# Redesigning a Nanobody Against a 4-Fold Beta Flower Protein

The target is a 4-fold beta flower protein from Pseudomonadota.

Target sequence: MRAAFLMIALVTTFAPAYAAQEISLFSSSGEAVAYVAVDDDLTIYLWEGKPVAYLVPINDTEFNVFSFEGTHLGWFVSGLLRDHEGNAACAVKGAISMTNLEGLKGLKELKPLKGLKELTPLRPLFSSTWSQVPCEGLLQQ

Starting nanobody, the first incumbent, with each chain numbered sequentially: QVQLVETGGGLVQPGGSLRLSCTASGFSSRIVVATWYRQAPGKQRELVAVILGGDGITNYTDSVRGRFTISRDNTKNMVYLQMNSLKPEDTAVYYCNVYGNKSWGQGTQVTVSS

This is the structural model for those sequences.
């Protein structure tokens, strides 16, 4: 009778479980590149754990996006993170037709202090066009 | 200042359904982010569901995905958790919270047993 081989199966269950507090952000290619940590002051982390931006509510459905230096990066509206031309750079699952399997997230780094926020620019018309700036590029400006 | 009141818990058989409600009274801001947590006896409080901004921006812990649905109604300052296909492992006290609030309500007991 073999009871010892059940202990080996416990080692193979390292598949990541999504924390319900995190909302993944995907590039136009369908790769998960960042996420919103909703219980962490709406902080946006890159997948490797670097804090790069945060959301500030405009109203009950729409958000401004700021870097930690206080630069306005764009708007998060209807599951799309849009640049200053109104084009989509990042998408939540369900706002894009195909998404790849999400990999393991890196360990979160310590957040910097928030810098003084710049004045929010005039909001453009939003489009269905992908931004020329990739999701990670926009988030790191 | 803000009072969170959870209702809708109770005793239900496995496979049954319950709808939890959360009222955020005394809250002058719009509900932008809302969460449901649960705590089973002897365990730490765990996050169950989150809703962020616009409709359909949600996430769930794996054990409830496809069975539970979080929603909100800002005309009534209410948050809901529709719980379907309930299992004994869902037995817990359920708590809601909203962005910008740091205190907890009393919670509502959900008990799933034959």
């Amino acid at each position: 009778m073999r009871a010892a081989f059940l202990m080996i199966a416990l080692v193979t269950t390292f598949a990541p479980a999504y924390a319900a507090q995190e909302i993944s952000l995907f590039s136009s290619s369908g790769e998960a590149v960042a996420y919103v940590a909703v219980d962490d002051d709406l902080t946006i982390y890159l997948w490797e754990g670097k804090p790069v931006a945060y959301l500030v509510p405009i109203n009950d459905t729409e958000f401004n996006v700021f870097s930690f230096e206080g630069t306005h990066l764009g708007w998060f509206v209807s599951g799309l993170l849009r640049d200053h031309e109104g084009n989509a750079a990042c998408a939540v699952k369900g706002a894009i037709s195909m998404t790849n399997l999400e990999g393991l997230k890196g360990l979160k780094e310590l957040k910097p202090l928030k810098g003084l926020k710049e004045l929010t620019p005039l909001r453009p018309l939003f489009s269905s066009t992908w931004s020329q700036v990739p999701c990670e590029g926009l988030l790191q400006q | 200042q803000v009072q969170l009141v959870e209702t809708g818990g109770g005793l239900v058989q496995p496979g049954g359904s319950l709808r939890l409600s959360c009222t955020a009274s005394g809250f002058s801001s719009r509900i932008v982010v809302a969460t449901w947590y649960r705590q089973a006896p002897g365990k730490q409080r765990e996050l169950v569901a989150v809703i962020l901004g616009g409709d359909g921006i949600t996430n769930y812990t794996d054990s409830v995905r496809g069975r539970f649905t979080i929603s909100r109604d800002n005309t009534k300052n209410m948050v809901y958790l529709q719980m379907n296909s309930l299992k004994p492992e869902d037995t817990a006290v359920y708590y809601c919270n909203v962005y910008g609030n740091k205190s907890w309500g009393q919670g509502t007991q959900v008990t799933v047993s034959s």

Structures and binding outcomes alike are computed here, and none has been measured in a laboratory.

## Gly53→Tyr / Tyr99→Phe

Problem: What happens when the incumbent takes a large aromatic at Gly53 in CDR2 and loses the hydroxyl of Tyr99 in CDR3?

Solution: Predicted affinity is much lower, so the starting nanobody stays the incumbent. Its Gly53 makes only slight contact with target Asp60, Thr61 and Phe63, while Tyr99 rests against target Leu42 and Pro57. The new design has no reliable modelled pose, so its contacts cannot be read. Tyrosine's bulk may crowd the spot that glycine leaves open.

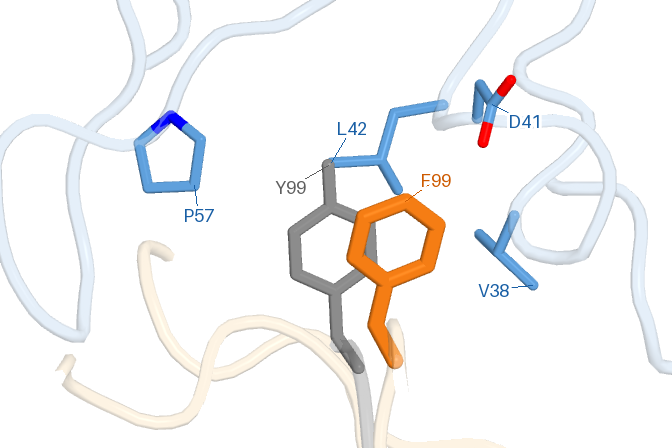
Close-up of Tyr99→Phe, old side chain gray, new one orange and target residues Val38, Asp41, Leu42 and Pro57 blue, with the variant laid onto the earlier design's pose. Dashes in these pictures mark polar contacts in a single prediction; the text counts only contacts that most of the models share.

## Val50→Ala / Gly53→Pro

Problem: Can CDR2 accept a smaller side chain at Val50 together with proline at Gly53?

Solution: No: predicted affinity is much lower, and the incumbent is kept. Val50 sits against target Val38, and Gly53 lightly meets Asp60, Thr61 and Phe63 of the target. Neither replacement can be placed with confidence. Alanine offers less non-polar surface to Val38, which may contribute, but the two swaps cannot be separated.

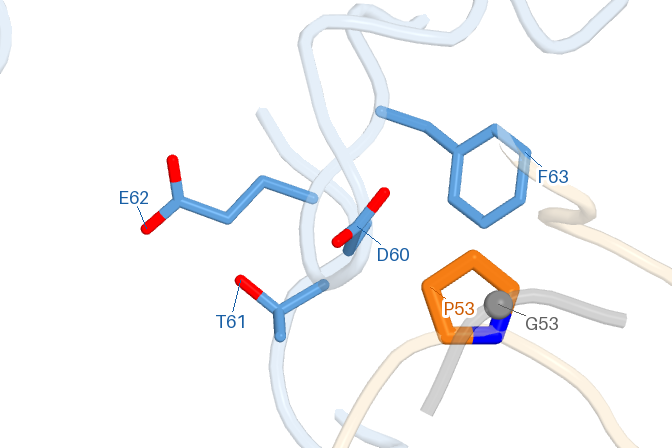
Close-up of Gly53→Pro, with target residues Asp60, Thr61, Glu62 and Phe63 drawn.

## Val32→His / Asn59→Met

Problem: What if Val32 in CDR1 becomes a polar ring while Asn59 in CDR2 becomes a non-polar chain?

Solution: This design falls far behind the incumbent, with much lower predicted affinity, and is dropped. Val32 had lain against target Pro57, Asp60 and Phe63. The side chain of binder Asn59 had hydrogen-bonded to the target backbone at Ala19 and Glu22, and touched Ala20. The model gives no dependable view of the replacements. Methionine lacks asparagine's amide, so those hydrogen bonds are probably lost.

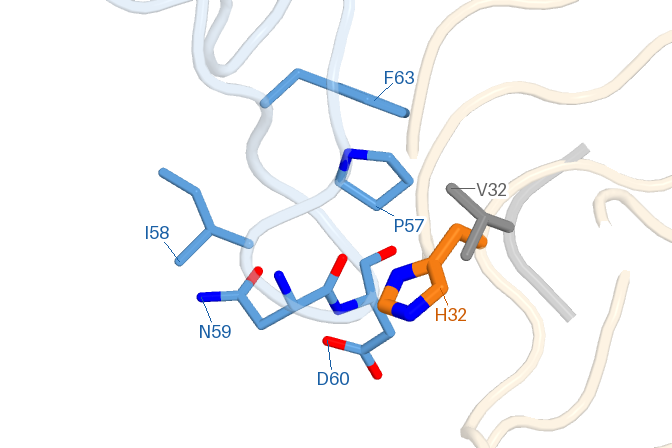
Close-up of Val32→His, with target residues Pro57, Ile58, Asn59, Asp60 and Phe63 drawn.

## Leu52→Val

Problem: Leu52 is in CDR2. Does trimming it slightly, with no other swap, matter?

Solution: It matters a great deal: predicted affinity is much lower and the incumbent stands. Yet valine still meets target Ile23 and Phe63, as leucine did. Elsewhere, binder Gly54 gains a backbone-to-backbone hydrogen bond with target Asp60, and Arg72 gains a salt bridge to the same residue. The contacts therefore do not explain the drop, though valine's smaller size may play a part.

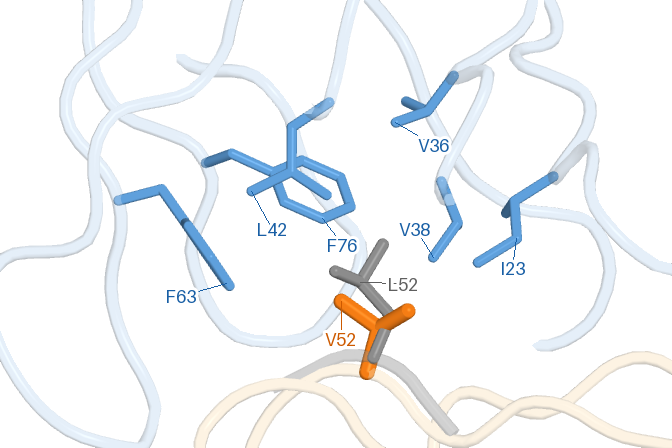
Close-up of Leu52→Val, with target residues Ile23, Val36, Val38, Leu42, Phe63 and Phe76 drawn.

## Val50→His / Ile57→Leu

Problem: How does CDR2 respond to a polar ring at Val50 and a reshaped non-polar side chain at Ile57?

Solution: Predicted affinity is again much lower, and the incumbent is unchanged. Val50 had faced target Val38, while Ile57 had nestled against Ile23, Phe76 and Gly79 of the target. No trustworthy arrangement emerges for either new side chain. Histidine's polarity is a plausible poor match for Val38, but the share owed to leucine is unknown.

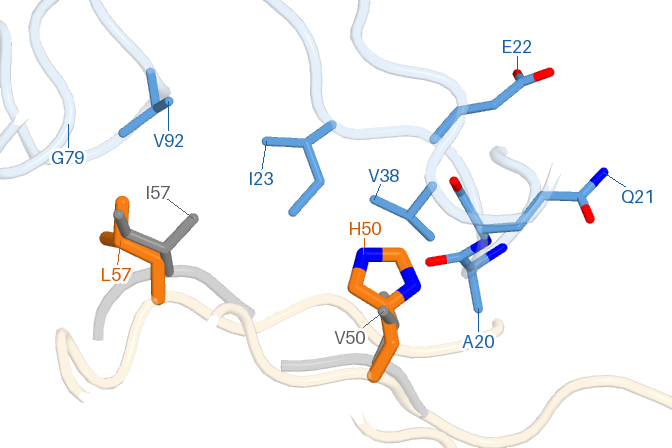
Close-up of Ile57→Leu and Val50→His, with target residues Ala20, Gln21, Glu22, Ile23, Val38, Gly79 and Val92 drawn and the variant laid onto the earlier design's pose.

## Arg30→Ser / Gly56→Leu

Problem: What follows from giving up a positive charge at Arg30 in CDR1 while adding a non-polar side chain at Gly56 in CDR2?

Solution: Predicted affinity is higher, and this design becomes the incumbent. Ser30 still touches target Asp60, as arginine did. Position 56, which had no steady target contact, now reaches target Ser78 through leucine. Binder Gly54 also gains a backbone-to-backbone hydrogen bond with Asp60. Leucine's added surface may help, but the gain belongs to the pair.

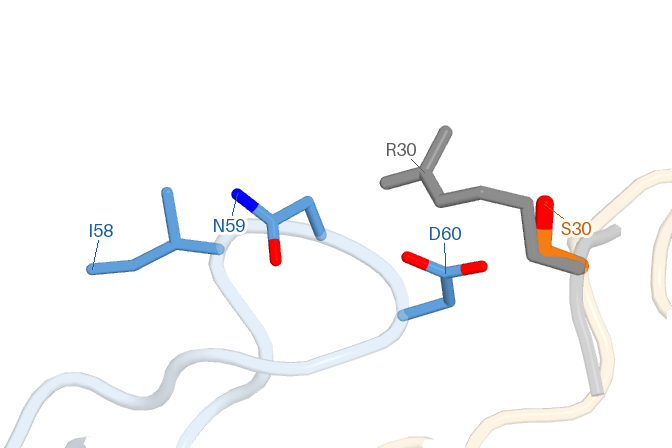
Close-up of Arg30→Ser, with target residues Ile58, Asn59 and Asp60 drawn.

## Leu52→Ile / Ile57→Thr

Problem: Can Leu52 change shape while its CDR2 neighbor Ile57 becomes smaller and more polar?

Solution: The pair brings much lower predicted affinity, so the incumbent remains. Ile52 keeps leucine's contacts with target Ile23 and Phe63 and adds Val38. Thr57 keeps Phe76 and Val92 but leaves Ile23. Binder Tyr99 gains a hydrogen bond to target Asp41 yet moves off Pro57, and the Gly54 backbone bond to Asp60 disappears. These mixed changes do not account clearly for so large a drop.

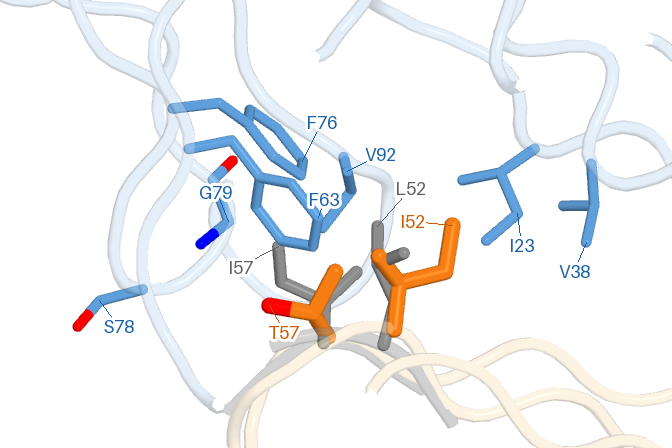
Close-up of Ile57→Thr and Leu52→Ile, with target residues Ile23, Val38, Phe63, Phe76, Ser78, Gly79 and Val92 drawn and the old binder laid onto the new pose.

## Val32→Pro

Problem: Does CDR1 accept proline in place of Val32 when nothing else changes?

Solution: Yes. Predicted affinity is higher, and the proline design is the new incumbent. Pro32 meets the same target residues as valine: Pro57, Asp60 and Phe63. Nearby, the backbone of binder Ile31 gains a hydrogen bond to target Asp60, and binder Asn59 now touches Ile23. Proline is still non-polar, which plausibly suits Pro57 and Phe63.

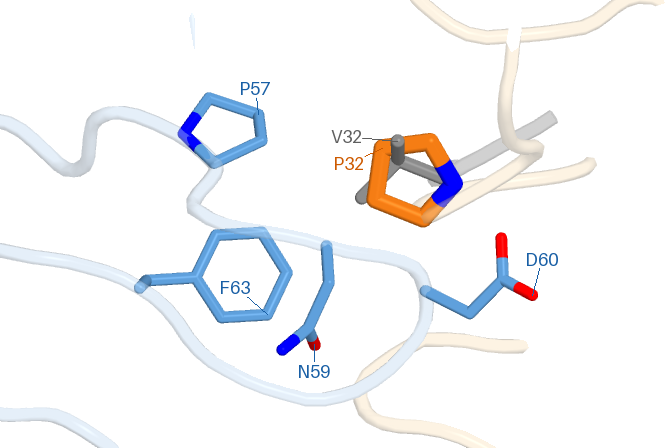
Close-up of Val32→Pro, with target residues Pro57, Asn59, Asp60 and Phe63 drawn.

## Leu52→Asn / Leu56→Phe

Problem: What if CDR2 takes a polar side chain at Leu52 and an aromatic ring at Leu56?

Solution: Predicted affinity is much lower, and the incumbent is retained. Leu52 had pressed against target Ile23 and Phe63, and Leu56 against Ser78. The modelled complex is too uncertain to show what replaces those contacts. Asparagine's polarity probably fits poorly beside Ile23 and Phe63, although phenylalanine may share the blame.

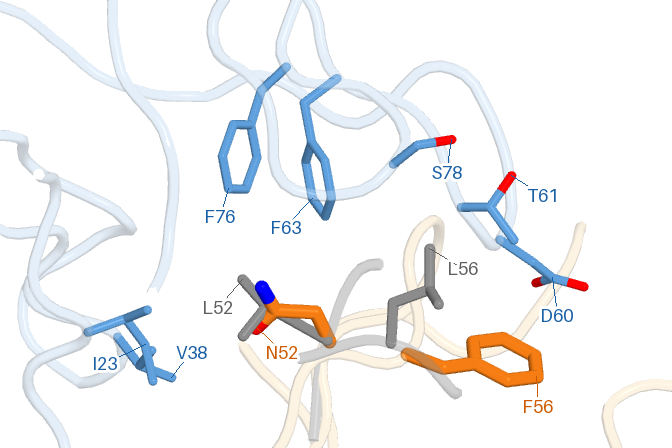
Close-up of Leu52→Asn and Leu56→Phe, with target residues Ile23, Val38, Asp60, Thr61, Phe63, Phe76 and Ser78 drawn and the variant laid onto the earlier design's pose.

## Ile57→Thr / Gly100→Lys

Problem: Threonine returns at CDR2 position 57, now with a positive charge at Gly100 in CDR3. What does this combination do?

Solution: It gives higher predicted affinity and takes over as the incumbent. Thr57 keeps target Ile23 and Phe76 but gives up Gly79 and Val92. Lys100 forms a salt bridge with target Asp41, where glycine had no steady contact. Binder Val33 shifts from Leu42 and Phe63 to Val38, Leu52 adds Val36, Ser30 adds target Asn59, and Pro32 leaves Asp60. The opposite charges of Lys100 and Asp41 may help, but the swaps were not tested apart.

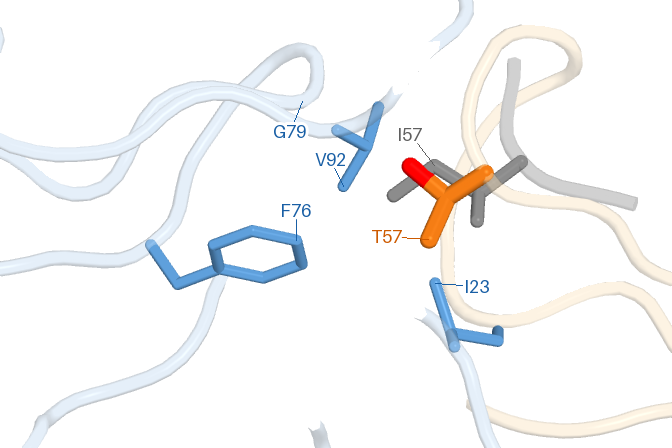
Close-up of Ile57→Thr, with target residues Ile23, Phe76, Gly79 and Val92 drawn.

## Leu52→Val / Gly53→Asp

Problem: Does valine at position 52 fare differently in this incumbent, with a negative charge beside it at Gly53?

Solution: Predicted affinity is much lower, so the incumbent is not replaced. Leu52 now touches target Ile23, Val36, Phe63 and Phe76, and Gly53 grazes Asp60, Thr61 and Phe63. The new design yields no pose worth reading. Valine alone brought a large predicted drop earlier. Aspartate's charge may add repulsion near target Asp60.

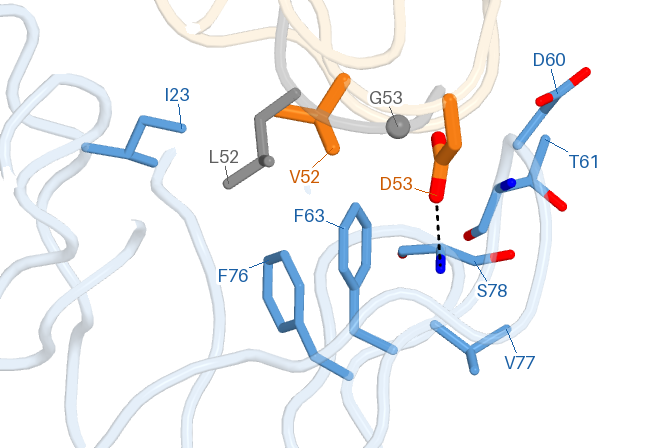
Close-up of Leu52→Val and Gly53→Asp, with target residues Ile23, Asp60, Thr61, Phe63, Phe76, Val77 and Ser78 drawn.

## Ser30→Arg / Asn59→Asp

Problem: What if arginine comes back at CDR1 position 30 while Asn59 in CDR2 trades its amide for a negative charge?

Solution: Predicted affinity is lower, though not drastically, and the incumbent holds. Arg30 hydrogen-bonds to the backbone of target Ile58 and still touches target Asn59, but leaves Asp60. Binder Asp59 loses the hydrogen bonds to the backbone of Ala19 and Glu22 and the contact with Ala20, keeping only a faint touch on Ala19, Glu22 and Ile23. Its charge may be unwelcome near target Glu22.

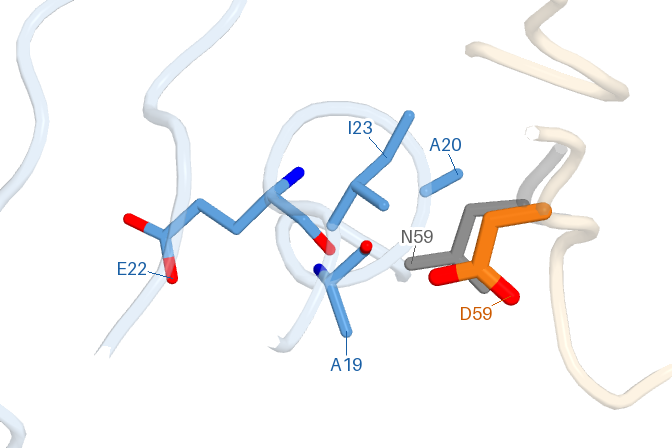
Close-up of Asn59→Asp, with target residues Ala19, Ala20, Glu22 and Ile23 drawn.

## Ser28→Thr / Gly54→Asp

Problem: Do two swaps at the margin of the interface, Ser28 in CDR1 and Gly54 in CDR2, change anything?

Solution: They do: predicted affinity is higher, and this design becomes the incumbent. Position 28 has no steady target contact before or after. Asp54 lightly touches target Thr61, as glycine did, and now Ser78 as well. Binder Leu56 also settles against Ser78. Contacts this small explain the gain only weakly, and neither swap can claim it alone.

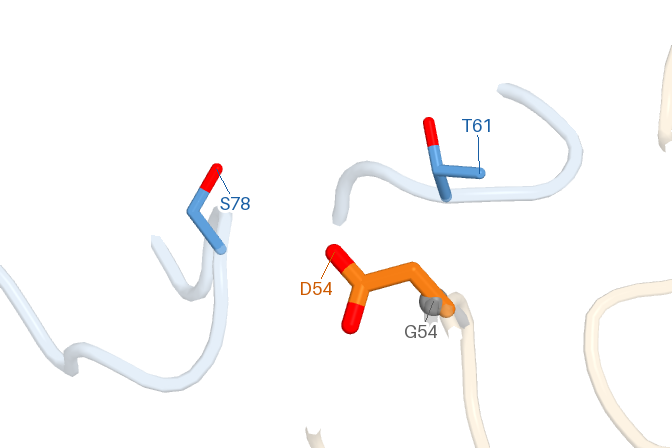
Close-up of Gly54→Asp, with target residues Thr61 and Ser78 drawn.

## Leu52→Tyr

Problem: Could a larger, aromatic side chain at CDR2 position 52 do more than leucine?

Solution: Not according to the model, which gives much lower predicted affinity and leaves the incumbent in place. Leu52 had been in contact with target Ile23, Val36, Phe63 and Phe76. Tyrosine's position is not confidently modelled. Its extra bulk is a likely difficulty, and here no second swap clouds the result.

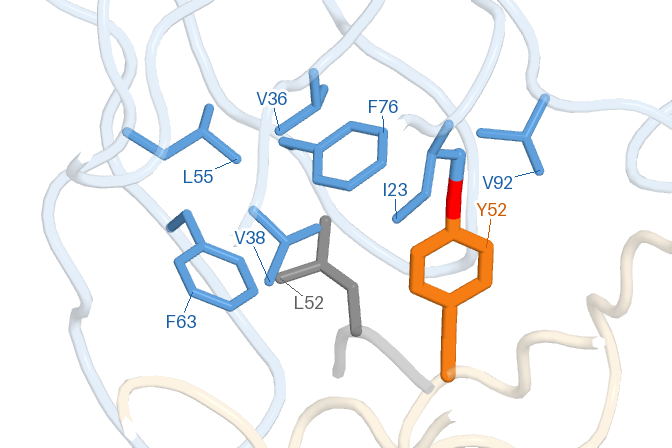
Close-up of Leu52→Tyr, with target residues Ile23, Val36, Val38, Leu55, Phe63, Phe76 and Val92 drawn.

## Leu56→Ala / Thr57→Ile

Problem: What happens if CDR2 loses most of the Leu56 side chain and regains isoleucine at position 57?

Solution: Predicted affinity is lower, and the incumbent stays. Ala56 no longer reaches target Ser78. Ile57 keeps Phe76 and Val92 and gains Gly79, but loses Ile23. Binder Arg72 picks up a hydrogen bond to the backbone of target Asp60, without rescuing the design. Alanine's small size plausibly explains the lost Ser78 contact, but not necessarily the whole decline.

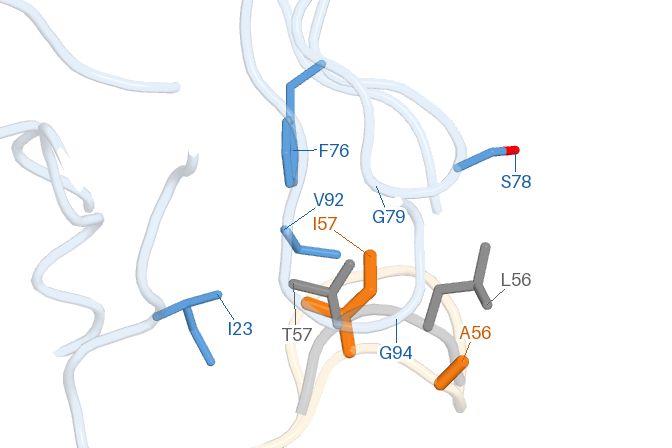
Close-up of Thr57→Ile and Leu56→Ala, with target residues Ile23, Phe76, Ser78, Gly79, Val92 and Gly94 drawn.

## Gly53→Ala / Leu56→Tyr

Problem: Can a minimal side chain at Gly53 and a large aromatic at Leu56 extend CDR2's reach?

Solution: The reach grows, yet predicted affinity is much lower, and the incumbent is kept. Ala53 sits against target Asp60 and Phe63. Tyr56 keeps Ser78, adds Gly79, Val92, Gly94 and Ala95, and hydrogen-bonds to the backbone of the last two. Binder Asp54, Tyr99 and Lys100 gain polar contacts too. Against this, the Ile31 backbone bond to Asp60 goes, and Leu52 loses Val36 and Phe76. Those losses may matter, but the contacts do not settle why.

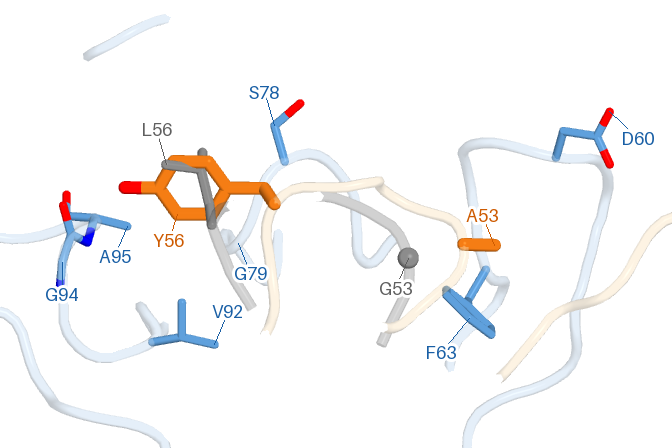
Close-up of Leu56→Tyr and Gly53→Ala, with target residues Asp60, Phe63, Ser78, Gly79, Val92, Gly94 and Ala95 drawn.

## Leu52→Ala / Asn59→Val

Problem: What if two CDR2 side chains change at once, Leu52 shrinking and Asn59 losing its amide?

Solution: Predicted affinity is much lower, and the incumbent survives. Leu52 had touched target Ile23, Val36, Phe63 and Phe76. Binder Asn59 had hydrogen-bonded to the backbone of Ala19, Ala20 and Glu22. The replacements have no reliable placement. Valine's side chain cannot form such hydrogen bonds, a probable cost alongside the smaller residue at 52.

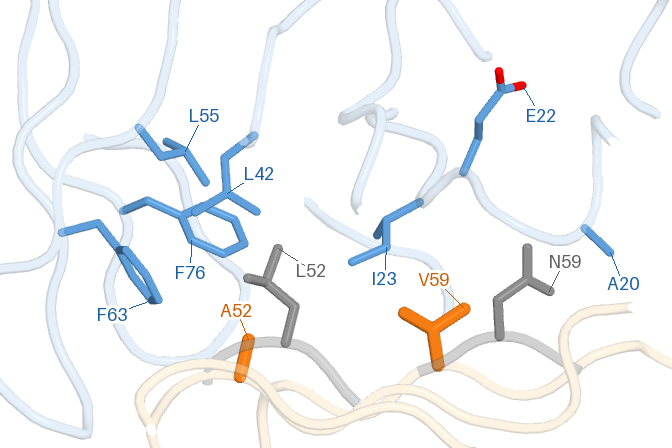
Close-up of Leu52→Ala and Asn59→Val, with target residues Ala20, Glu22, Ile23, Leu42, Leu55, Phe63 and Phe76 drawn.

## Leu52→Thr / Tyr99→Trp

Problem: Can a larger aromatic at Tyr99 in CDR3 accompany a smaller, more polar residue at Leu52 in CDR2?

Solution: Predicted affinity is much lower, so the incumbent is unchanged. Thr52 keeps only Phe63 of leucine's four target contacts. Trp99 retains Leu42 and adds Pro57, while binder Leu56 loses Ser78. Threonine's smaller non-polar surface probably weakens the fit at 52, but tryptophan's own effect is not isolated.

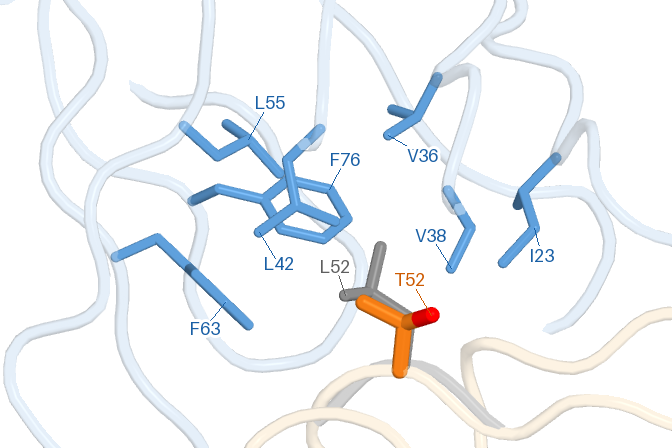
Close-up of Leu52→Thr, with target residues Ile23, Val36, Val38, Leu42, Leu55, Phe63 and Phe76 drawn.

## The overall best

The last incumbent, created by Ser28→Thr / Gly54→Asp, is the best design overall. It also carries Ser30, Pro32, Leu56, Thr57 and Lys100. Its predicted affinity is much higher than that of the starting nanobody, and its modelled interface is confident.

Final sequence: QVQLVETGGGLVQPGGSLRLSCTASGFTSSIPVATWYRQAPGKQRELVAVILGDDLTTNYTDSVRGRFTISRDNTKNMVYLQMNSLKPEDTAVYYCNVYKNKSWGQGTQVTVSS

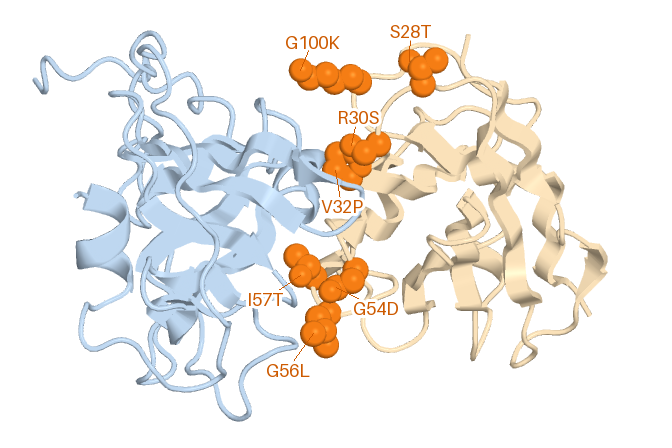
The whole final complex, target pale blue and binder pale orange, with the side chains that differ from the start as orange spheres.

## What this target wants from a binder

The predictions favor leucine at binder position 52, against target Ile23, Val36, Phe63 and Phe76. Valine and tyrosine each bring a large predicted loss on their own; isoleucine, asparagine, alanine and threonine do so only in company. Non-polar character is not enough there: size and shape seem to count.

At position 59, they favor asparagine, whose side chain hydrogen-bonds to the target backbone at Ala19, Ala20 and Glu22. Methionine, aspartate and valine all fare worse, though always beside another swap. At position 32, proline against Pro57 and Phe63 is the clearest gain, because it was tested alone.

Support is more tentative elsewhere. Leucine at 56 suits the spot near Ser78 better than the phenylalanine, alanine or tyrosine designs suggest, but every test there was paired. Serine at 30 arrived with that leucine. Threonine at 57 does well beside Lys100 and poorly beside Ile52, so its value may depend on its partners. Lys100 can pair with Asp41, but that salt bridge is not a steady feature of the final model. Thr28 and Asp54 are supported only together.

The predictions also favor leaving Gly53, Val50 and Tyr99 alone, since every design that changed them lost ground, again always in pairs. Above all, they advise against counting contacts as proof: Tyr56 came with many new ones and a much lower predicted affinity.